# Editing a minibinder against ribose-5-phosphate isomerase

The target is ribose-5-phosphate isomerase from Bacillariophyta.

Target sequence: MIKILLGCDGFGEDLKNAIKTYLLSHNNKQYEVIDYGCCEYYKASATVATELKKLLERNETAFGMLFCGTGMGVSIIANKFEGISAATCENERAVRCARAISDANILCLGGKFTSSEDGIKMADAFLEQEFVQPPKSSEVSTPEWWSEDVENFLKTSKEGIAQVLAAQK

Starting binder sequence: SRKETLKEMKEMLQKIIDESDDEFDKDMKIQAKVAMDFLKKMVEKGDNYDPRDLKIALTLLENAEKQKKKGSKYDFSELIELAKKLQ

In silico complex, binder last:
């Protein structure tokens, strides 16, 4: 069971609803979709980030998806929350890299930039792609620069990131 | 041909939407509109369409058929069968 937390502002609502309807139509997948509705982008972002953090602290498999006009405001706010790695993405390659390289746990999309069909494919990619696994699909080839050296760096980089963030206190 | 079948599927869905829109609830309207967006993209791509587009469109159409109200005048079954033949 994968929990998927959704939130949006008015500019992202149509895209959120298209993706929500698609996620709920999966007969083969066990998604629990929790839709926090539509409000100001910073409130939507704070709600999803806060609730996702709680789930992750309980070791649950969970992700967030936030939708506003450009996707930028929601990611900026969400990233102020400890344990949240929100990524604004404009195409499938970016989504797969956000997961594969950065271990993003919130996908941020802009309703002004992303069509429903592209957003649905990006949501699938976000939920399918794993950390440190080559970012690829039928339409996205593995990047030429992807190698075992990159994979080894990514495996060790999480500790370095945690140390840098801890030192900021 | 695959492109001719995709065009037939697009036309079938458009006819269902045109004839049945007043029976559609909000979720059905979203499913039909999104499935149409995928079909239009596939027709545009022709033989180079992404197989995932067909799978997603089929998922939406199957769910729409499963959720339709008892006594509805519309039917996605033939469209679903054409989509399955292309897979």
């Amino acid at each position: 069971m994968i929990k998927i937390l959704l939130g949006c502002d008015g500019f992202g609502e149509d895209l959120k609803n298209a993706i929500k309807t698609y996620l709920l139509s999966h007969n083969n997948k066990q998604y629990e979709v929790i839709d926090y509705g539509c409000c100001e982008y910073y409130k939507a972002s704070a709600t999803v980030a806060t609730e996702l953090k709680k789930l992750l602290e309980r070791n649950e498999t969970a992700f967030g998806m936030l939708f506003c006009g450009t996707g930028m405001g929601v990611s900026i706010i969400a990233n102020k929350f400890e344990g949240i790695s929100a990524a604004t993405c404009e195409n499938e390659r970016a989504v797969r890299c956000a997961r594969a390289i950065s271990d993003a746990n919130i996908l941020c999309l802009g309703g002004k930039f992303t069509s429903s069909e592209d957003g649905i494919k990006m949501a699938d990619a976000f939920l399918e792609q794993e950390f440190v696994q080559p970012p690829k699909s039928s339409e996205v080839s593995t990047p030429e620069w992807w190698s075992e050296d990159v994979e080894n760096f990514l495996k060790t980089s999480k500790e370095g990131i945690a140390q840098v963030l801890a030192a900021q206190k | 041909s695959r492109k001719e079948t995709l065009k037939e599927m697009k036309e079938m869905l458009q006819k269902i939407i045109d004839e049945s829109d007043d029976e559609f609830d909000k979720d059905m309207k979203i499913q039909a509109k999104v499935a149409m967006d995928f079909l239009k993209k596939m027709v545009e791509k022709g033989d180079n369409y992404d197989p995932r587009d067909l799978k997603i469109a089929l998922t939406l159409l199957e769910n729409a058929e499963k959720q339709k109200k008892k006594g509805s005048k519309y039917d996605f079954s033939e469209l679903i069968e054409l989509a399955k033949k292309l897979q």

All structures and outcomes here are computed predictions rather than measurements, and real binding may differ.

## Round 1

Changing binder arginine 52 to asparagine and threonine 59 to glutamate gives a large predicted loss. In the parent sequence, Arg52 on helix 3 forms salt bridges with target Glu92 and Glu139 and a hydrogen bond to Ser138, while binder Thr59 rests against target Ser25. The variant cannot be placed reliably. Neutral asparagine cannot form those bridges, a plausible cause, though the new glutamate may contribute.

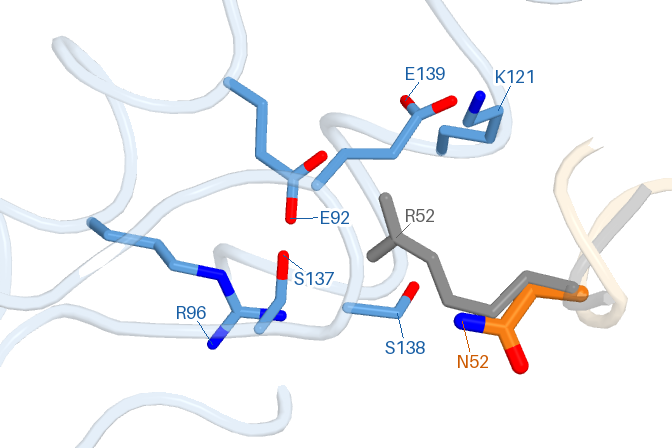
Arginine 52 to asparagine, overlaid on the earlier pose, with the old side chain gray, the new one orange, and target residues including Glu92, Ser138 and Glu139 blue. In every panel, a dashed line is a polar contact in that particular model; the description keeps to bonds found in a majority of the models.

## Round 2

With valine 34 to alanine and isoleucine 56 to valine, the binder is predicted to bind far worse. Ile56 on helix 3 originally sits against target Tyr22 and Ile120, and binder Val34 on helix 2 grazes the surface nearby. Both smaller replacements meet target Phe81 in a different pose, suggesting that the original site needs their lost hydrophobic bulk.

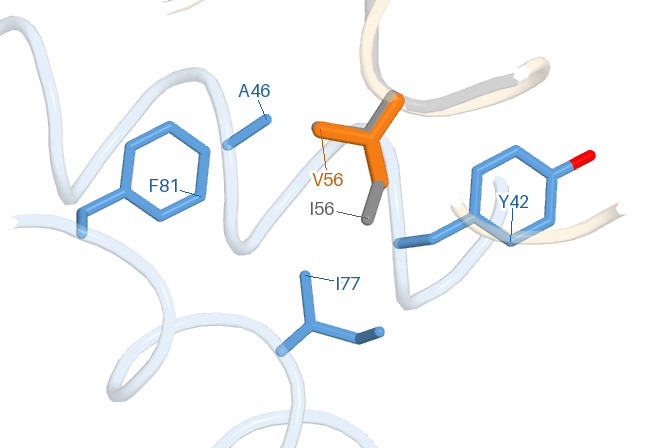
Isoleucine 56 to valine, with the old binder overlaid on the new pose near target Tyr42, Ala46, Ile77 and Phe81.

## Round 3

The binder edits are isoleucine 30 to serine and leucine 60 to methionine, and the modelled interaction gets weaker. Ser30 on helix 2 gives up most of isoleucine's contact with target Thr21. Binder Met60 on helix 3 keeps leucine's contact with target Tyr22 and also reaches Thr21. Flexible methionine may fit less snugly, but the contacts do not settle the cause.

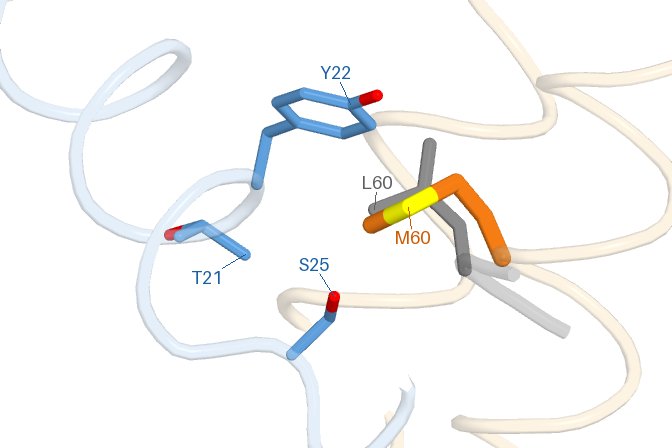
Leucine 60 to methionine beside target Thr21, Tyr22 and Ser25.

## Round 4

Changing binder isoleucine 30 to aspartate and aspartate 75 to serine is predicted to be advantageous. Position 30 still touches target Thr21, and loop position 75 has no consistent partner before or after. Elsewhere, binder Val34 settles against target Thr21, and binder Arg52 lies against target Lys121 and Glu139 while losing its hydrogen bond to Ser138. These mixed shifts single out neither edit. Both enter the parent sequence.

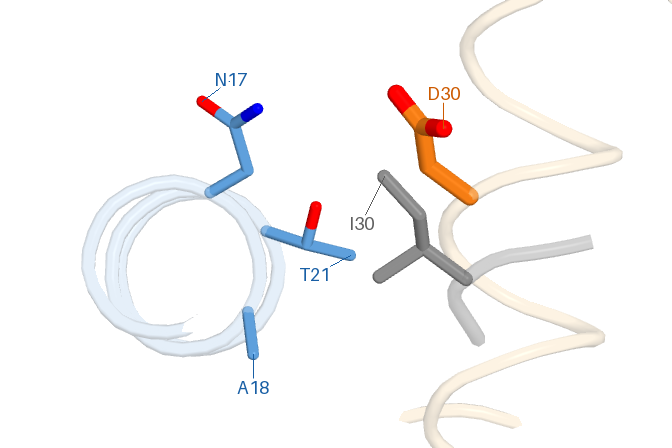
Isoleucine 30 to aspartate near target Asn17, Ala18 and Thr21.

## Round 5

After binder lysine 41 to asparagine and arginine 52 to serine, predicted affinity is much lower. Asn41 on helix 2 still touches target Glu117 but lacks lysine's salt bridge to Asp118. Binder Ser52 loses the bridges to target Glu92 and Glu139. Removing two positive charges that face acidic residues probably explains the loss.

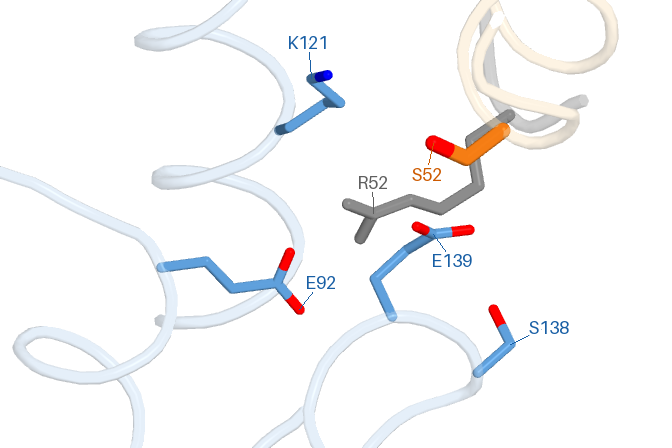
Arginine 52 to serine with target Glu92, Lys121, Ser138 and Glu139.

## Round 6

Binder glutamine 31 to tyrosine and asparagine 63 to alanine together bring a predicted gain. Gln31 on helix 2 touches only target Thr21, whereas tyrosine spans Thr21, Leu24 and Ser25 and hydrogen bonds to the Leu24 backbone. Binder position 63 on helix 3 keeps its contact with target Ser25. Tyrosine's broad ring and hydroxyl suit this helical surface, although its effect is not isolated. Both edits are carried forward.

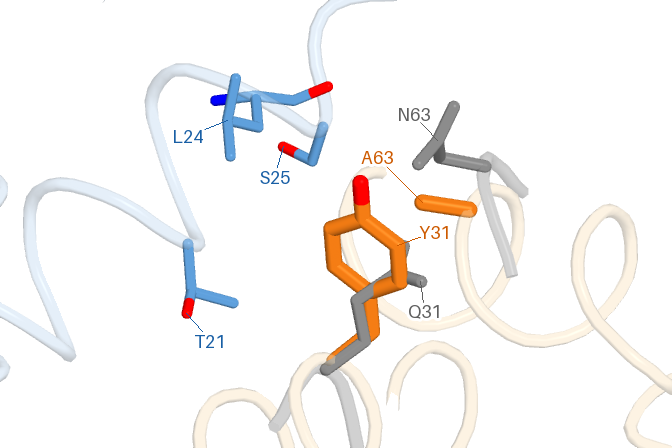
Glutamine 31 to tyrosine and asparagine 63 to alanine beside target Thr21, Leu24 and Ser25.

## Round 7

Changing binder lysine 41 to arginine and arginine 52 to lysine is predicted to be tolerated, with little net change. Arg41 keeps the salt bridge to target Asp118 and adds one to Glu117, plus a hydrogen bond to Ser115. Binder Lys52 pairs with target Glu139 instead of Glu92. Set beside round 5, this suggests that charge matters more than the exact side chain. The parent sequence stays unchanged.

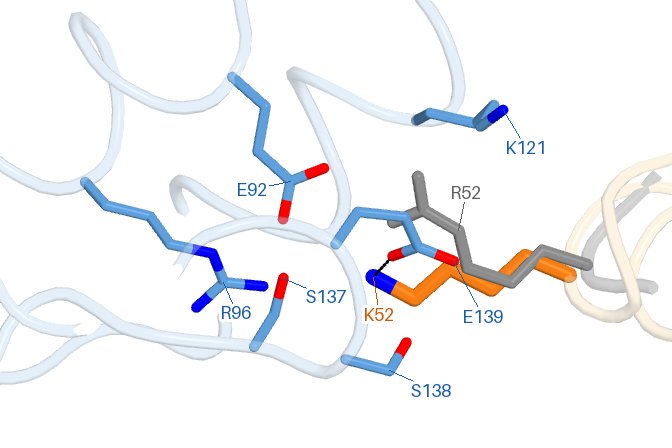
Arginine 52 to lysine among target Glu92, Arg96, Lys121 and Glu139.

## Round 8

Binder phenylalanine 38 to tyrosine, paired with aspartate 50 to tyrosine, is predicted to be severely damaging. Phe38 on helix 2 lies against target Glu117 and Ile120, and binder Asp50, in a loop, forms a salt bridge with target Lys121. The variant has no dependable pose. Either the added hydroxyl at 38 or the lost charge at 50 could be responsible.

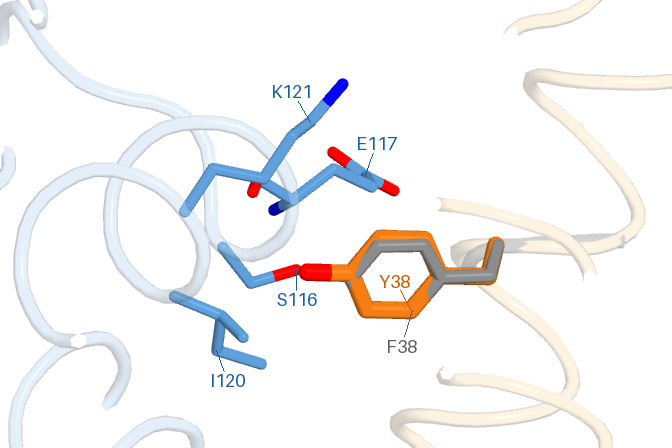
Phenylalanine 38 to tyrosine, overlaid on the earlier pose near target Ser116, Glu117, Ile120 and Lys121.

## Round 9

With binder aspartate 37 to glutamine and phenylalanine 38 to tyrosine, the modelled interaction gets much weaker. Gln37 stays against target Glu117 but drops aspartate's hydrogen bond to Ser116. Binder Tyr38 retains the ring's contacts and adds a hydrogen bond to the target Glu117 backbone. The contacts hardly explain so large a loss, though burying a hydroxyl may be costly in both Tyr38 variants.

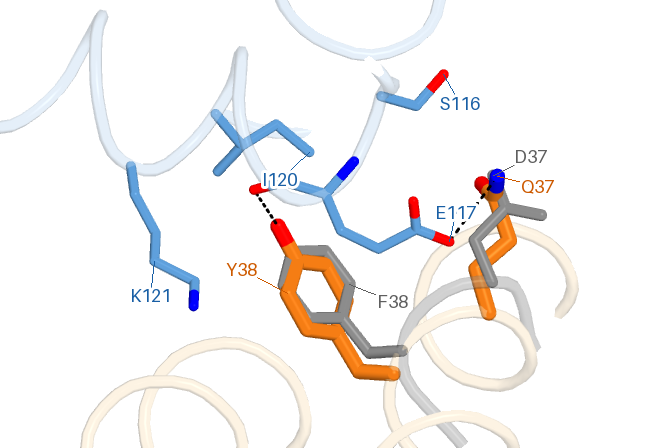
Phenylalanine 38 to tyrosine and aspartate 37 to glutamine with target Ser116, Glu117, Ile120 and Lys121.

## Round 10

Changing binder phenylalanine 38 to leucine and lysine 41 to histidine lowers predicted affinity sharply. Both replacements touch target Glu117, but leucine no longer reaches Ile120, and mostly neutral histidine loses the Asp118 bridge. Binder Tyr31 also lets go of target Leu24, hinting that the disturbance spreads along helix 2.

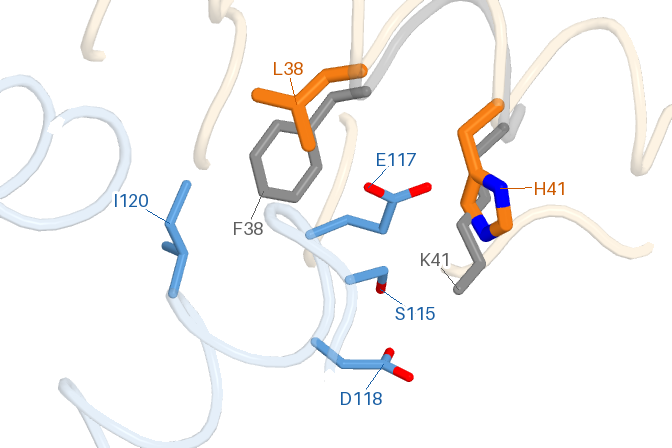
Lysine 41 to histidine and phenylalanine 38 to leucine near target Ser115, Glu117, Asp118 and Ile120.

## Round 11

A binder carrying arginine 52 to histidine and isoleucine 56 to phenylalanine is predicted to bind far worse. Its placement is too uncertain to read contacts from. Histidine probably cannot maintain the salt bridge to target Glu92, and phenylalanine may crowd the space beside target Tyr22 and Ile120.

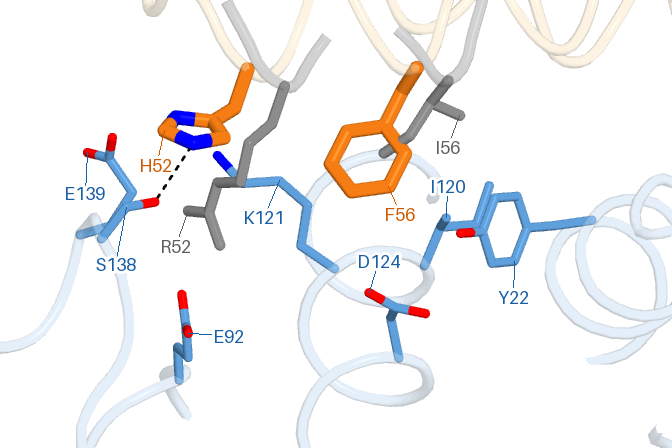
Isoleucine 56 to phenylalanine and arginine 52 to histidine with target Tyr22, Glu92, Ile120 and Glu139.

## Round 12

Binder valine 34 to threonine and alanine 63 to lysine produce a large predicted loss. Val34 sits against target Thr21, which the similarly sized but polar threonine only brushes. Binder Lys63 still meets target Ser25, while binder Tyr31 loses its hold on target Leu24. Position 34 may need a nonpolar side chain, though the long lysine could also interfere.

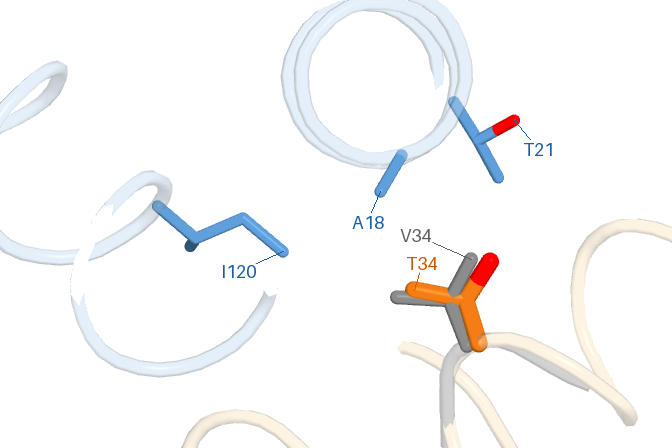
Valine 34 to threonine near target Ala18, Thr21 and Ile120.

## Round 13

Following binder tyrosine 49 to phenylalanine and aspartate 53 to threonine, predicted affinity is far lower. Loop position 49 makes no lasting target contact in either form. On helix 3, the salt bridge from Asp53 to target Lys121 gives way to a hydrogen bond from threonine, so the missing charge is the likelier cause.

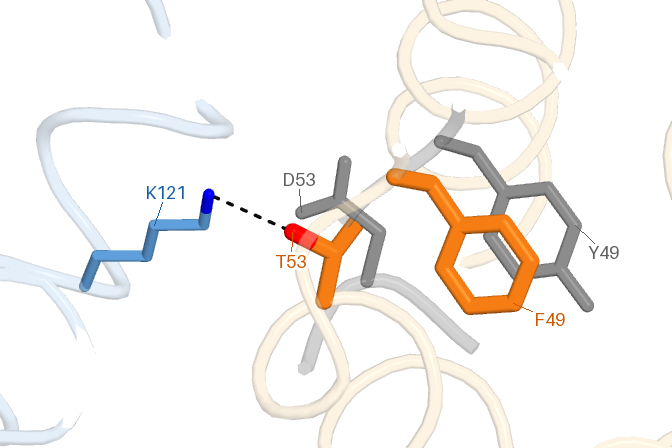
Aspartate 53 to threonine and tyrosine 49 to phenylalanine with target Lys121.

## Round 14

The binder edits leucine 60 to arginine and alanine 63 to proline are predicted to be highly damaging. The original residues touch target Tyr22 and Ser25 respectively, and no convincing complex emerges for the variant. Arginine brings charge to a hydrophobic contact, and proline may distort helix 3.

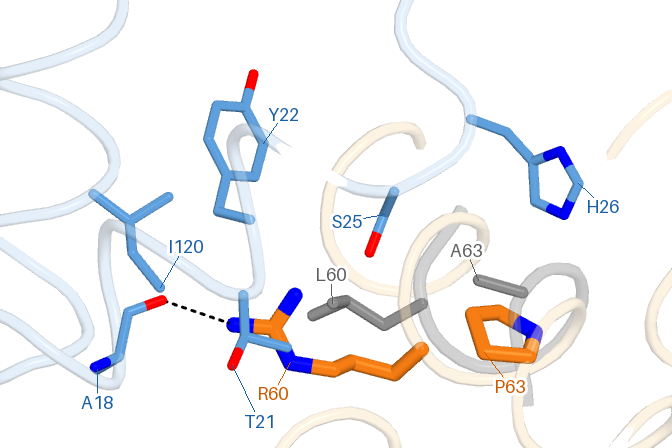
Leucine 60 to arginine and alanine 63 to proline near target Thr21, Tyr22 and Ser25.

## Round 15

With binder aspartate 37 to glycine and threonine 59 to arginine, the modelled interaction gets stronger. Gly37 gives up the hydrogen bond to target Ser116 and most contact with Glu117, but also removes a negative charge beside that glutamate. Binder Arg59 keeps threonine's contact with target Ser25 and extends to His26. Less repulsion, longer reach or both may help. Both edits join the parent sequence.

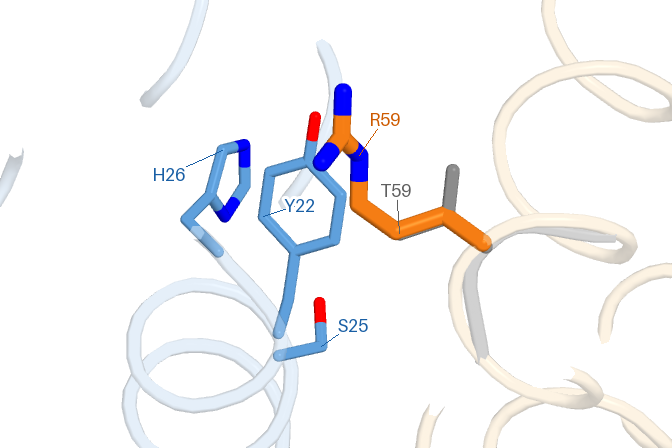
Threonine 59 to arginine beside target Tyr22, Ser25 and His26.

## The final design and what the target favors

The best design combines Asp30, Tyr31, Gly37, Arg59, Ala63 and Ser75 from rounds 4, 6 and 15. It is predicted to bind far better than the starting binder, with a confidently modelled interface.

Final binder sequence: SRKETLKEMKEMLQKIIDESDDEFDKDMKDYAKVAMGFLKKMVEKGDNYDPRDLKIALRLLEAAEKQKKKGSKYSFSELIELAKKLQ

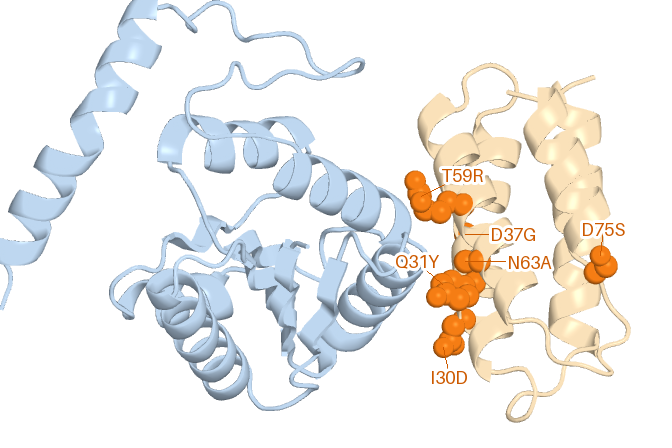
The final complex, with the target pale blue, the binder pale orange, and side chains that differ from the start as orange spheres.

Because every edit comes paired with another, preferences at single positions are inferences. The predictions favor a nonpolar center of binder Val34, Phe38, Ile56 and Leu60 against target Thr21, Tyr22 and Ile120. Beside it they favor complementary charges: positive side chains at binder 41 and 52 for target Asp118 and Glu92 or Glu139, and negative ones at binder 50 and 53 for target Lys121. Along target Thr21 to His26, they favor a binder with tyrosine at 31, a long arginine at 59 and a small alanine at 63.

The predictions argue against neutralizing the salt bridges, resizing the central side chains or making them polar, and putting proline in helix 3. A negative charge at binder 37, next to target Glu117, may also be worth avoiding.